# Shaping a minibinder for a DUF370 protein

A phenylalanine sits on a helix of the target, a DUF370 domain-containing protein from Bacillaceae, with a serine and two glutamates following it in sequence. The rest of the site includes isoleucine-rich strands and a stretch bearing several lysines.

Target sequence: MYIHVGEDVMVRTDEIIAIIDRDTVQFSEEIQQFLKTKDKNLCNLAKGSYKSLVITTNELYLSPLASSTLKKRSKKYSNYENLL

Starting minibinder, 93 residues: SVPEVLEELRRIAEEEKDPENKKLFQKFYNALSKGYEADLAAGPESFGAFASQAFIDTFNPIHAKLRKRSPKALKKFDKIGAKFIQAFIKALY

This is the structural model for those sequences.
């Protein structure tokens, strides 16, 4: 399943590792360092300030969408509950 | 590796002296270990979905609580969380 993370960019939900809100990124020296090491894979989708960091297996996205919105869109196990 | 990061997290939670901070670290450990074990049981087709969902559900709320409580505990939580992300990415490749 794909979800929009900003602009016209879509991400497969099963590739999403983490959704981290801006406040957490701002107070996390470790996440900020991780972003610097991955700057070639960092896609800024926000024209102004971003609201969420989306970490996937391949790319990192700075999304203008709130983390709560992205978490609702990314509900990975709603279709997998019958497989468990 | 993910098992090594989870063991480090378990020890951090065990050694934490403040009862409320300890509960937060334990919650993080329990969620991630349960998700990781579910991924192992489900096999490679899960693509780490249970562990990643556990991380998504717990990291921001616990980080926010520790920001209000303890800068020292926050630094430990932040470091182990970043280690988990990095180990998890490597395990999926």
């Amino acid at each position: 399943m794909y979800i929009h993370v900003g602009e016209d960019v879509m991400v497969r939900t099963d590739e999403i590792i983490a959704i981290i809100d801006r406040d957490t990124v701002q107070f996390s020296e470790e996440i900020q360092q991780f972003l610097k090491t991955k700057d070639k894979n960092l896609c800024n989708l926000a024209k102004g300030s971003y609201k969420s960091l989306v970490i996937t297996t391949n790319e990192l996205y700075l999304s203008p969408l709130a983390s709560s919105t992205l978490k609702k869109r990314s509900k990975k196990y709603s279709n997998y509950e019958n497989l468990l | 590796s993910v098992p090594e990061v989870l063991e480090e997290l378990r020890r951090i939670a065990e050694e934490e002296k403040d009862p409320e901070n300890k509960k937060l670290f334990q919650k993080f450990y329990n969620a991630l270990s349960k998700g990781y074990e579910a991924d192992l049981a489900a096999g490679p087709e899960s693509f780490g979905a249970f562990a990643s969902q556990a991380f998504i559900d717990t990291f921001n709320p616990i980080h926010a609580k520790l920001r209000k409580r303890s800068p020292k505990a926050l630094k430990k939580f932040d470091k182990i969380g970043a280690k988990f992300i990095q180990a998890f990415i490597k395990a999926l490749y």

The binder meets this surface mainly through its third and fourth helices. All structures and outcomes here are computed predictions, with nothing measured in an assay. Each step makes one or more replacements in the binder and is compared with the running best, initially the starting design.

## Step 1: Phe50Tyr

Problem: Phe50, on helix 3, has no steady contact with the target. What does adding a hydroxyl do?

Solution: Predicted affinity is about the same, so Phe50 stays. The tyrosine lies against target Tyr77, Tyr80 and Leu83, but these contacts apparently add little.

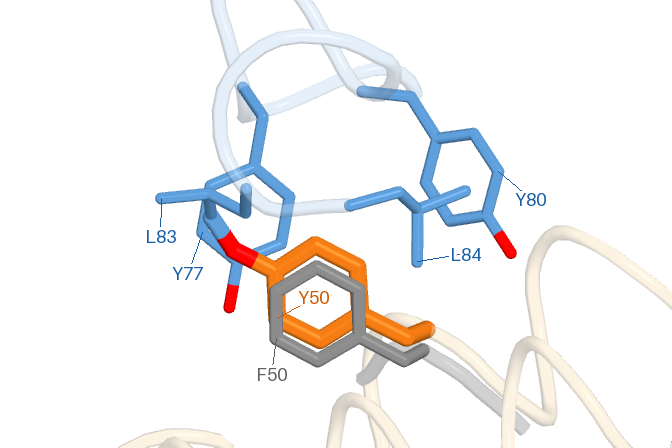
Phe50Tyr near target Tyr77, Tyr80 and Leu83, with the old side chain gray, the new one orange and target residues blue. These views use one predicted model apiece and draw its polar contacts as dashes; some don't hold up in repeat predictions, and the text doesn't count them.

## Step 2: Arg67His

Problem: Arg67, on helix 3, touches target Asp23 and Phe27 and hydrogen-bonds to Thr24. Can histidine stand in?

Solution: The variant is inferior by the score and is dropped. His67 reaches only target Phe27, and binder Asn60, His63 and Asp78 lose contacts too. Arginine's length may help seat this part of the helix.

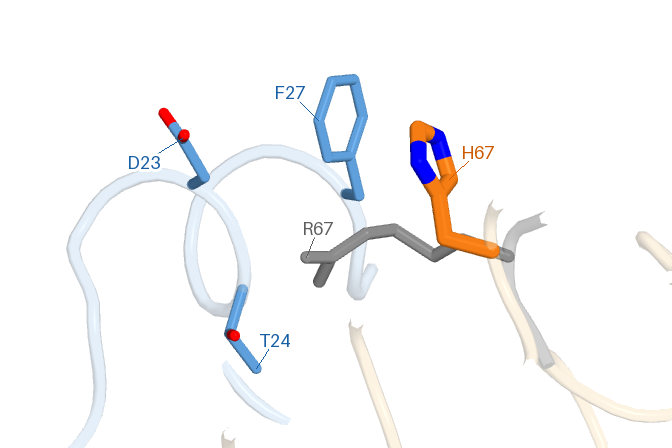
Arg67His with target Asp23, Thr24 and Phe27.

## Step 3: Asp78Arg

Problem: Asp78, on helix 4, hydrogen-bonds to target Ser28 and the backbone of Glu29 and Glu30. How does a long, positive side chain fare here?

Solution: The modelled interface deteriorates sharply, and Asp78 stays. Arginine gives up those bonds and leans on target Phe27, while contacts shift along binder helix 3. It is probably too large for the spot, despite the nearby negative charges.

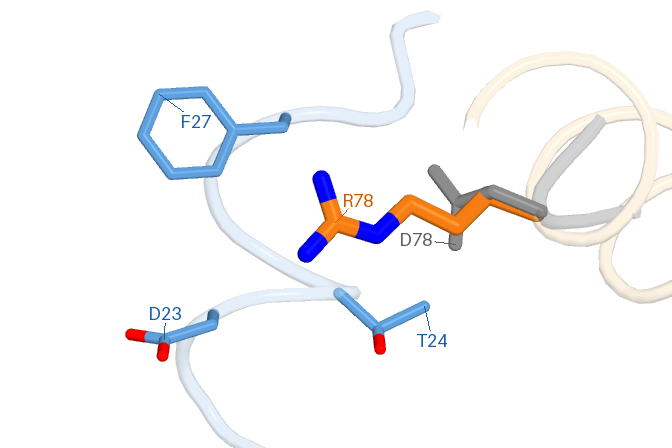
Asp78Arg with target Asp23, Thr24 and Phe27, the old binder overlaid on the new pose.

## Step 4: Gln86His

Problem: Gln86, on helix 4, rests against target Phe34. Does a ring change anything?

Solution: The designs are roughly level by the score, and the running best stands. Histidine also meets target Phe34, suggesting that either side chain can cover it.

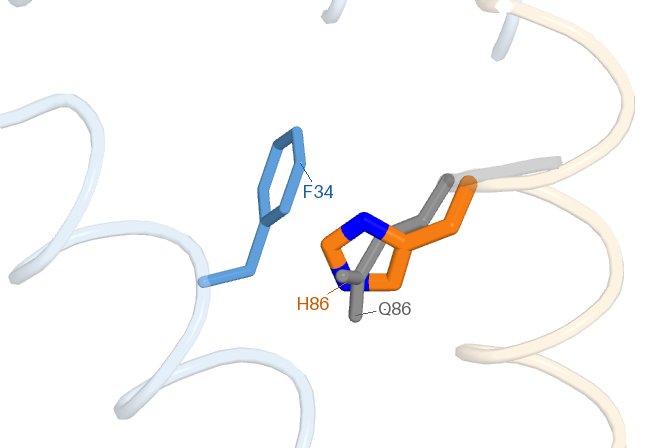
Gln86His beside target Phe34.

## Step 5: Asp78Ser

Problem: What if Asp78, with its bonds to target Ser28 and the adjoining backbone, shrinks to serine?

Solution: Predicted affinity hardly moves, and Asp78 is retained. Serine loses the backbone bonds but still hydrogen-bonds to target Ser28. Binder His63 now bonds there too, and binder Lys75 pairs with target Glu30, which may compensate.

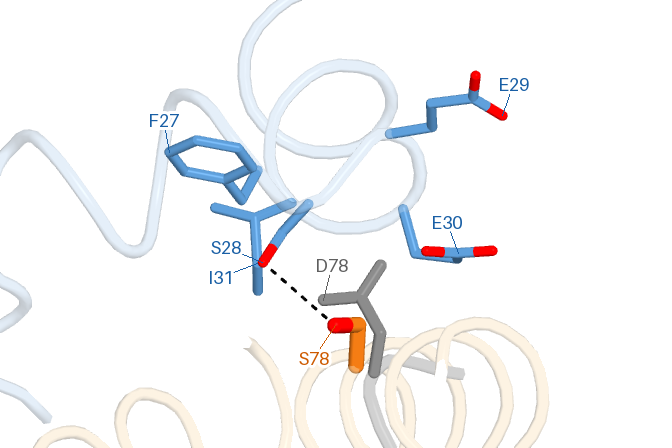
Asp78Ser with target Ser28, Glu29 and Glu30.

## Step 6: Tyr93Asn

Problem: The binder's terminal Tyr93 lies against target Thr57, hydrogen-bonding to its backbone and to Asn58. What happens with a small amide instead?

Solution: Predicted affinity is much higher, and this becomes the running best. Asn93 only grazes target Thr57, and binder helix 3 loses hydrogen bonds to target Lys71 and Lys76 and a contact with Tyr77. The contacts do not explain the gain.

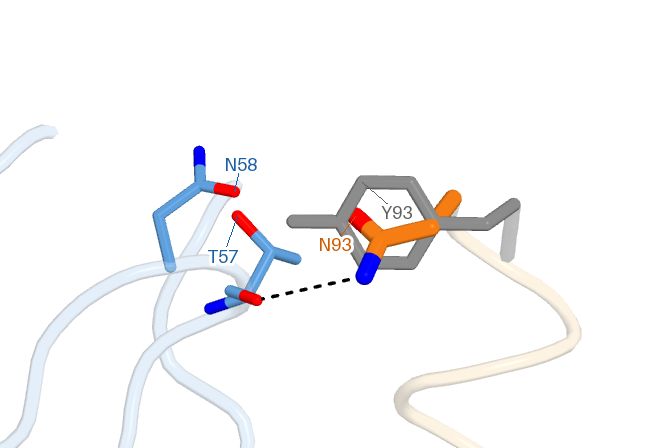
Tyr93Asn with target Thr57 and Asn58.

## Step 7: Phe50Gly/Ser52Val/Asp57Asn

Problem: On helix 3 of the running best, Phe50 touches target Tyr80, Ser52 meets target Ile17 and bonds to the Ile16 backbone, and Asp57 forms a salt bridge with target Lys71. What follows from replacing all three?

Solution: The modelled interface deteriorates, so none is kept. Gly50 has no steady partner, Val52 retains only target Ile17, and Asn57 scarcely reaches target Lys71. Lost polar contacts or glycine's flexibility could be responsible, but the effects cannot be separated.

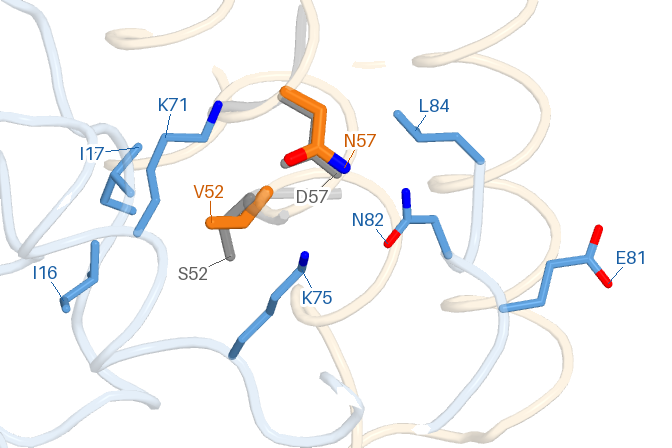
Ser52Val/Asp57Asn with target Ile16, Ile17 and Lys71.

## Step 8: Phe50Tyr/Phe59Tyr/Asn60Arg

Problem: Phe50 touches target Tyr80, and Phe59 covers target Ile20 and Thr24. Next along helix 3, Asn60 hydrogen-bonds to target Thr24 and the backbone of Ile19 and Asp21. How do two tyrosines and an arginine compare?

Solution: Predicted affinity is lower, and the running best is unchanged. Tyr50 shifts to target Tyr77 and Leu83, while Tyr59 keeps the same partners. Arg60 trades the hydrogen bonds for a salt bridge with target Asp21, a plausible cause, though it is not tested alone.

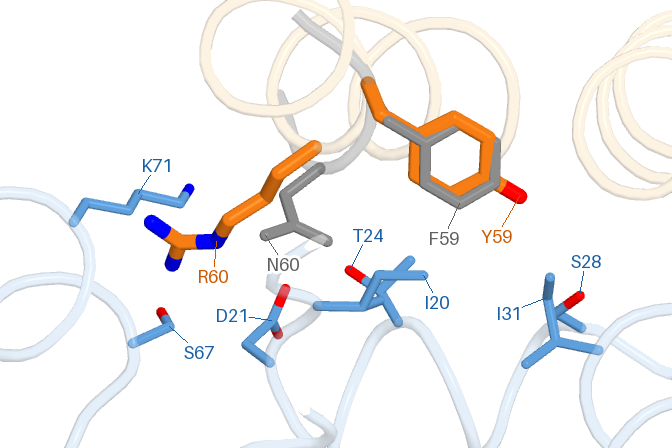
Phe59Tyr/Asn60Arg with target Ile20, Asp21 and Thr24.

## Step 9: Ala38Phe/Asp78Gln/Gln86Trp

Problem: Ala38, on helix 2, has no steady target contact, Asp78 bonds around target Ser28, and Gln86 meets target Phe34. What comes of enlarging each?

Solution: By the score the result is far inferior, and it is set aside. Phe38 reaches target Tyr80, and Trp86 spreads over target Phe34, Thr37 and Lys38. Gln78 bonds to the backbone of target Phe27 in place of aspartate's partners. That disruption may outweigh the added packing, though any of the replacements could contribute.

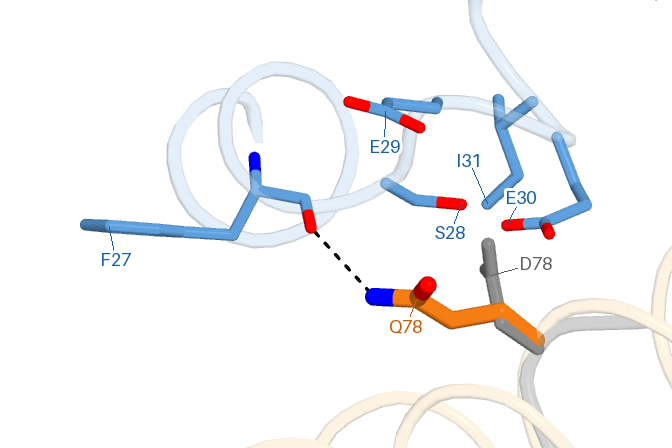
Asp78Gln with target Phe27, Ser28 and Glu30.

## Step 10: Phe55His

Problem: Phe55, on helix 3, sits over target Ala18. Does a smaller, more polar ring matter?

Solution: The modelled interface holds about steady, and Phe55 remains. His55 merely brushes target Ile17 and Ala18, while binder Ile85 exchanges target Phe34 for Ala18, perhaps making up the difference.

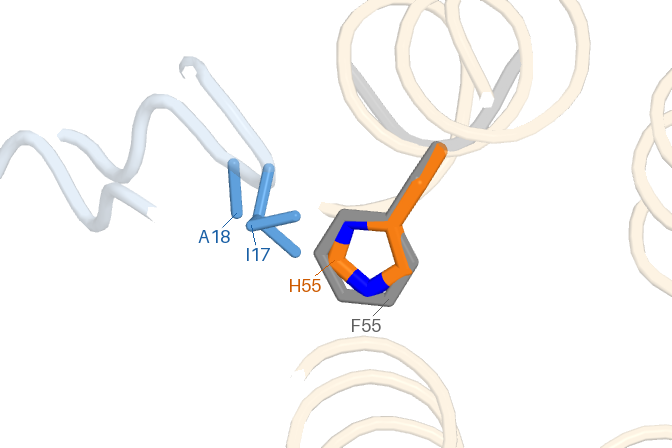
Phe55His with target Ile17 and Ala18.

## Step 11: Lys34Leu/Phe50Gly/His63Leu

Problem: Lys34, on helix 2, makes no regular target contact, Phe50 touches target Tyr80, and His63, on helix 3, lies against target Thr24 and Phe27. How does the binder respond to two leucines and a glycine?

Solution: Predicted affinity is far lower, and the variant is discarded. The binder cannot be placed reliably on the target, so there are no contacts to interpret and no single replacement to blame.

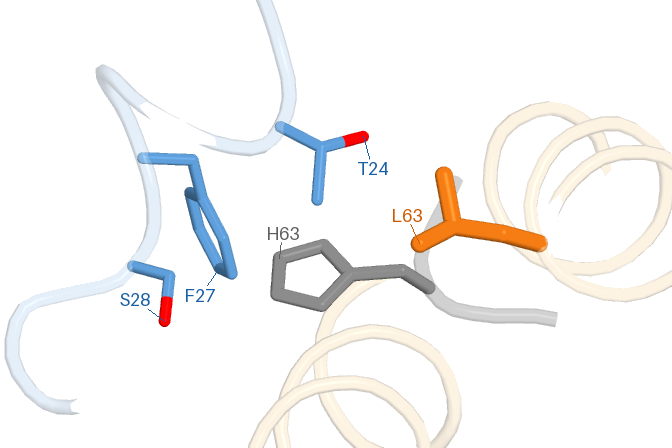
His63Leu with target Thr24, Phe27 and Ser28.

## Step 12: Asp78His

Problem: Asp78 still bonds to target Ser28 and the backbone of Glu29 and Glu30. Can histidine fill that role?

Solution: The modelled interface deteriorates greatly, leaving Asp78 in place. Histidine keeps the bond to target Ser28 and touches Phe27 and Glu30, but loses the backbone bonds. Serine loses those too without evident cost, so bulk is the likelier trouble.

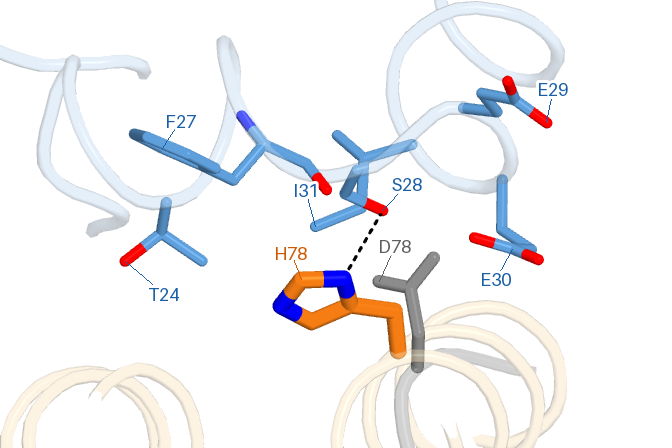
Asp78His with target Phe27, Ser28, Glu29 and Glu30.

## Step 13: Asn60Asp

Problem: Asn60 nestles against target Ile20 and Asp21, bonding to Thr24 and the backbone of Ile19 and Asp21. What does a negative side chain of similar shape do?

Solution: It is superior by the score and joins Tyr93Asn in the running best. Asp60 loses the bond to target Ile19, keeps the others and gains a salt bridge with target Lys71, which probably explains the benefit. Binder Arg67 no longer bonds to target Thr24, so that bond appears dispensable.

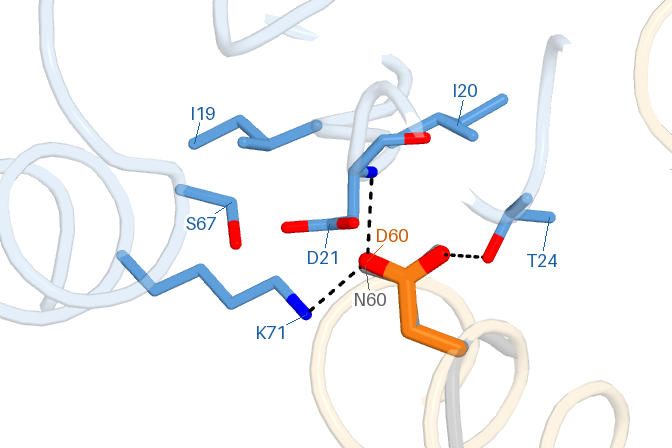
Asn60Asp with target Ile19, Asp21, Thr24 and Lys71.

## Step 14: Phe47Lys/Ala82Val/Phe88Ile

Problem: Phe47, in a loop, has no steady target partner. On helix 4, Ala82 touches target Glu30 and Phe88 touches target Ile17. How do lysine, valine and isoleucine fare together?

Solution: The modelled interface improves, and all three are carried forward. Lys47 pairs with target Asp14, although it also nears the positive Arg12. Val82 reaches target Glu30, Ile31 and Phe34, and Ile88 stays on target Ile17. Binder Lys75 gains salt bridges to target Glu29 and Glu30 as binder Asp78 lets go of their backbone. Fuller packing and charge pairing may both help, but no replacement can take sole credit.

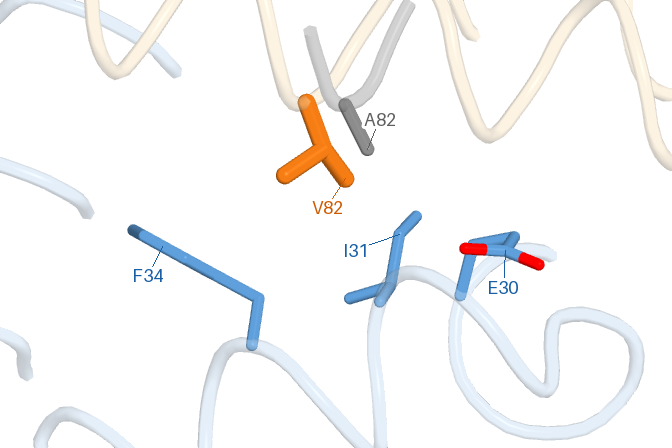
Ala82Val with target Glu30, Ile31 and Phe34.

## Step 15: Phe50Lys

Problem: Phe50 leans on target Tyr80. What if a flexible, charged chain takes its place?

Solution: Little changes in predicted affinity, and Phe50 is kept. Lys50 finds no steady partner, and binder Lys47 loses its bridge to target Asp14, suggesting that neither contact matters much.

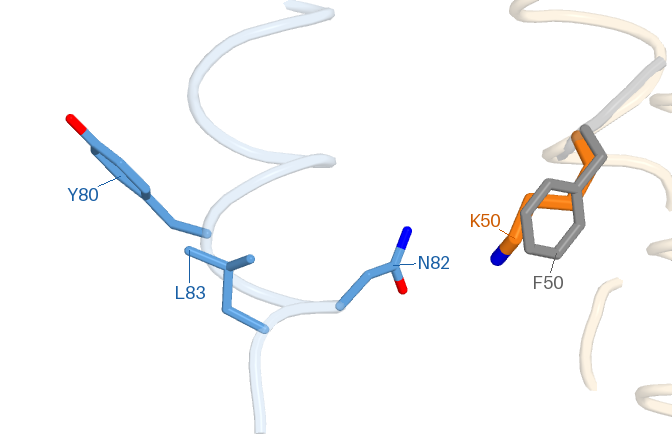
Phe50Lys with target Tyr80, Asn82 and Leu83.

## Step 16: Leu74Arg

Problem: Leu74, on helix 4, just skims target Phe27. What does arginine do this near the target's glutamates?

Solution: It roughly ties by the score and is not adopted. Arg74 forms a salt bridge with target Glu30, but binder Asp78 now sits close to that same negative charge. Binder His63 and Val82 also lose some packing, so the effects may cancel.

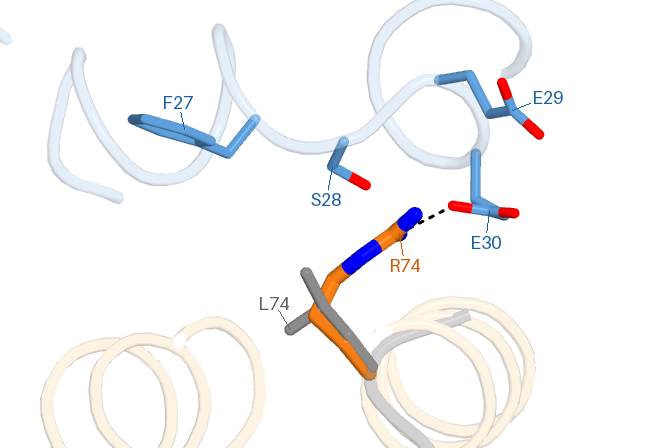
Leu74Arg with target Phe27, Glu29 and Glu30.

## Step 17: Ile56Tyr

Problem: Ile56, on helix 3, fits against target Ala18, Ile19 and Lys71. How does tyrosine suit this position?

Solution: Predicted affinity is much lower, so Ile56 stays. Tyrosine keeps those neighbours and adds a hydrogen bond to target Ser74 and a backbone bond with Lys71. These contacts do not account for the loss, though the ring may be too large to sit comfortably against the strand.

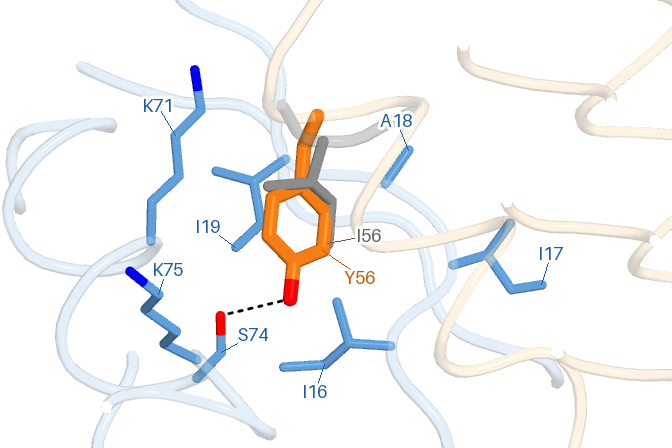
Ile56Tyr with target Ala18, Ile19, Lys71 and Ser74.

## The overall best design

The best design carries Phe47Lys/Asn60Asp/Ala82Val/Phe88Ile/Tyr93Asn. It is far superior to the start by the score, and its interface is predicted with confidence.

Final sequence: SVPEVLEELRRIAEEEKDPENKKLFQKFYNALSKGYEADLAAGPESKGAFASQAFIDTFDPIHAKLRKRSPKALKKFDKIGVKFIQAIIKALN

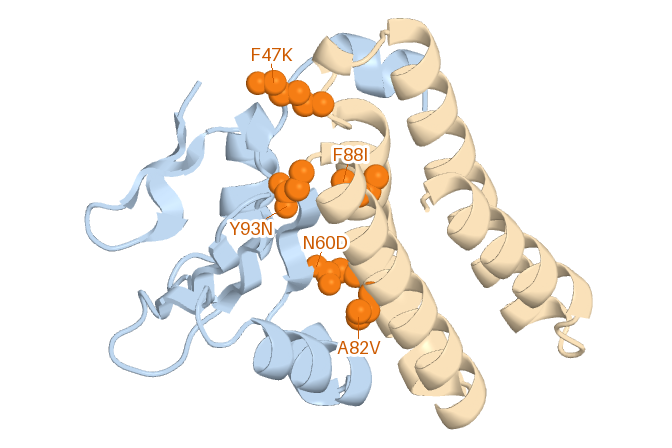
The whole final complex, with the target pale blue, the binder pale orange and side chains that differ from the start as orange spheres.

## What this target wants from a binder

The predictions favor a hydrophobic face over the target's strands, supplied by binder Phe55, Ile56, Phe59, Ile85, Ile88 and Ile89. Position 56 prefers isoleucine to tyrosine. Val82, favored as part of a group, extends this face to target Ile31 and Phe34.

Beside that face, the predictions favor short polar side chains. Aspartate at binder position 60 links target Asp21, Thr24 and Lys71, while aspartate or serine at 78 bonds to target Ser28. Binder His63 and Arg67 cover target Phe27, and the binder's end does much better with asparagine than tyrosine.

The main things to avoid are bulk at binder positions 56 and 78 and histidine at 67. Positions 50, 55, 74 and 86 tolerate the single replacements tried, and extra contacts alone do not reliably raise predicted affinity.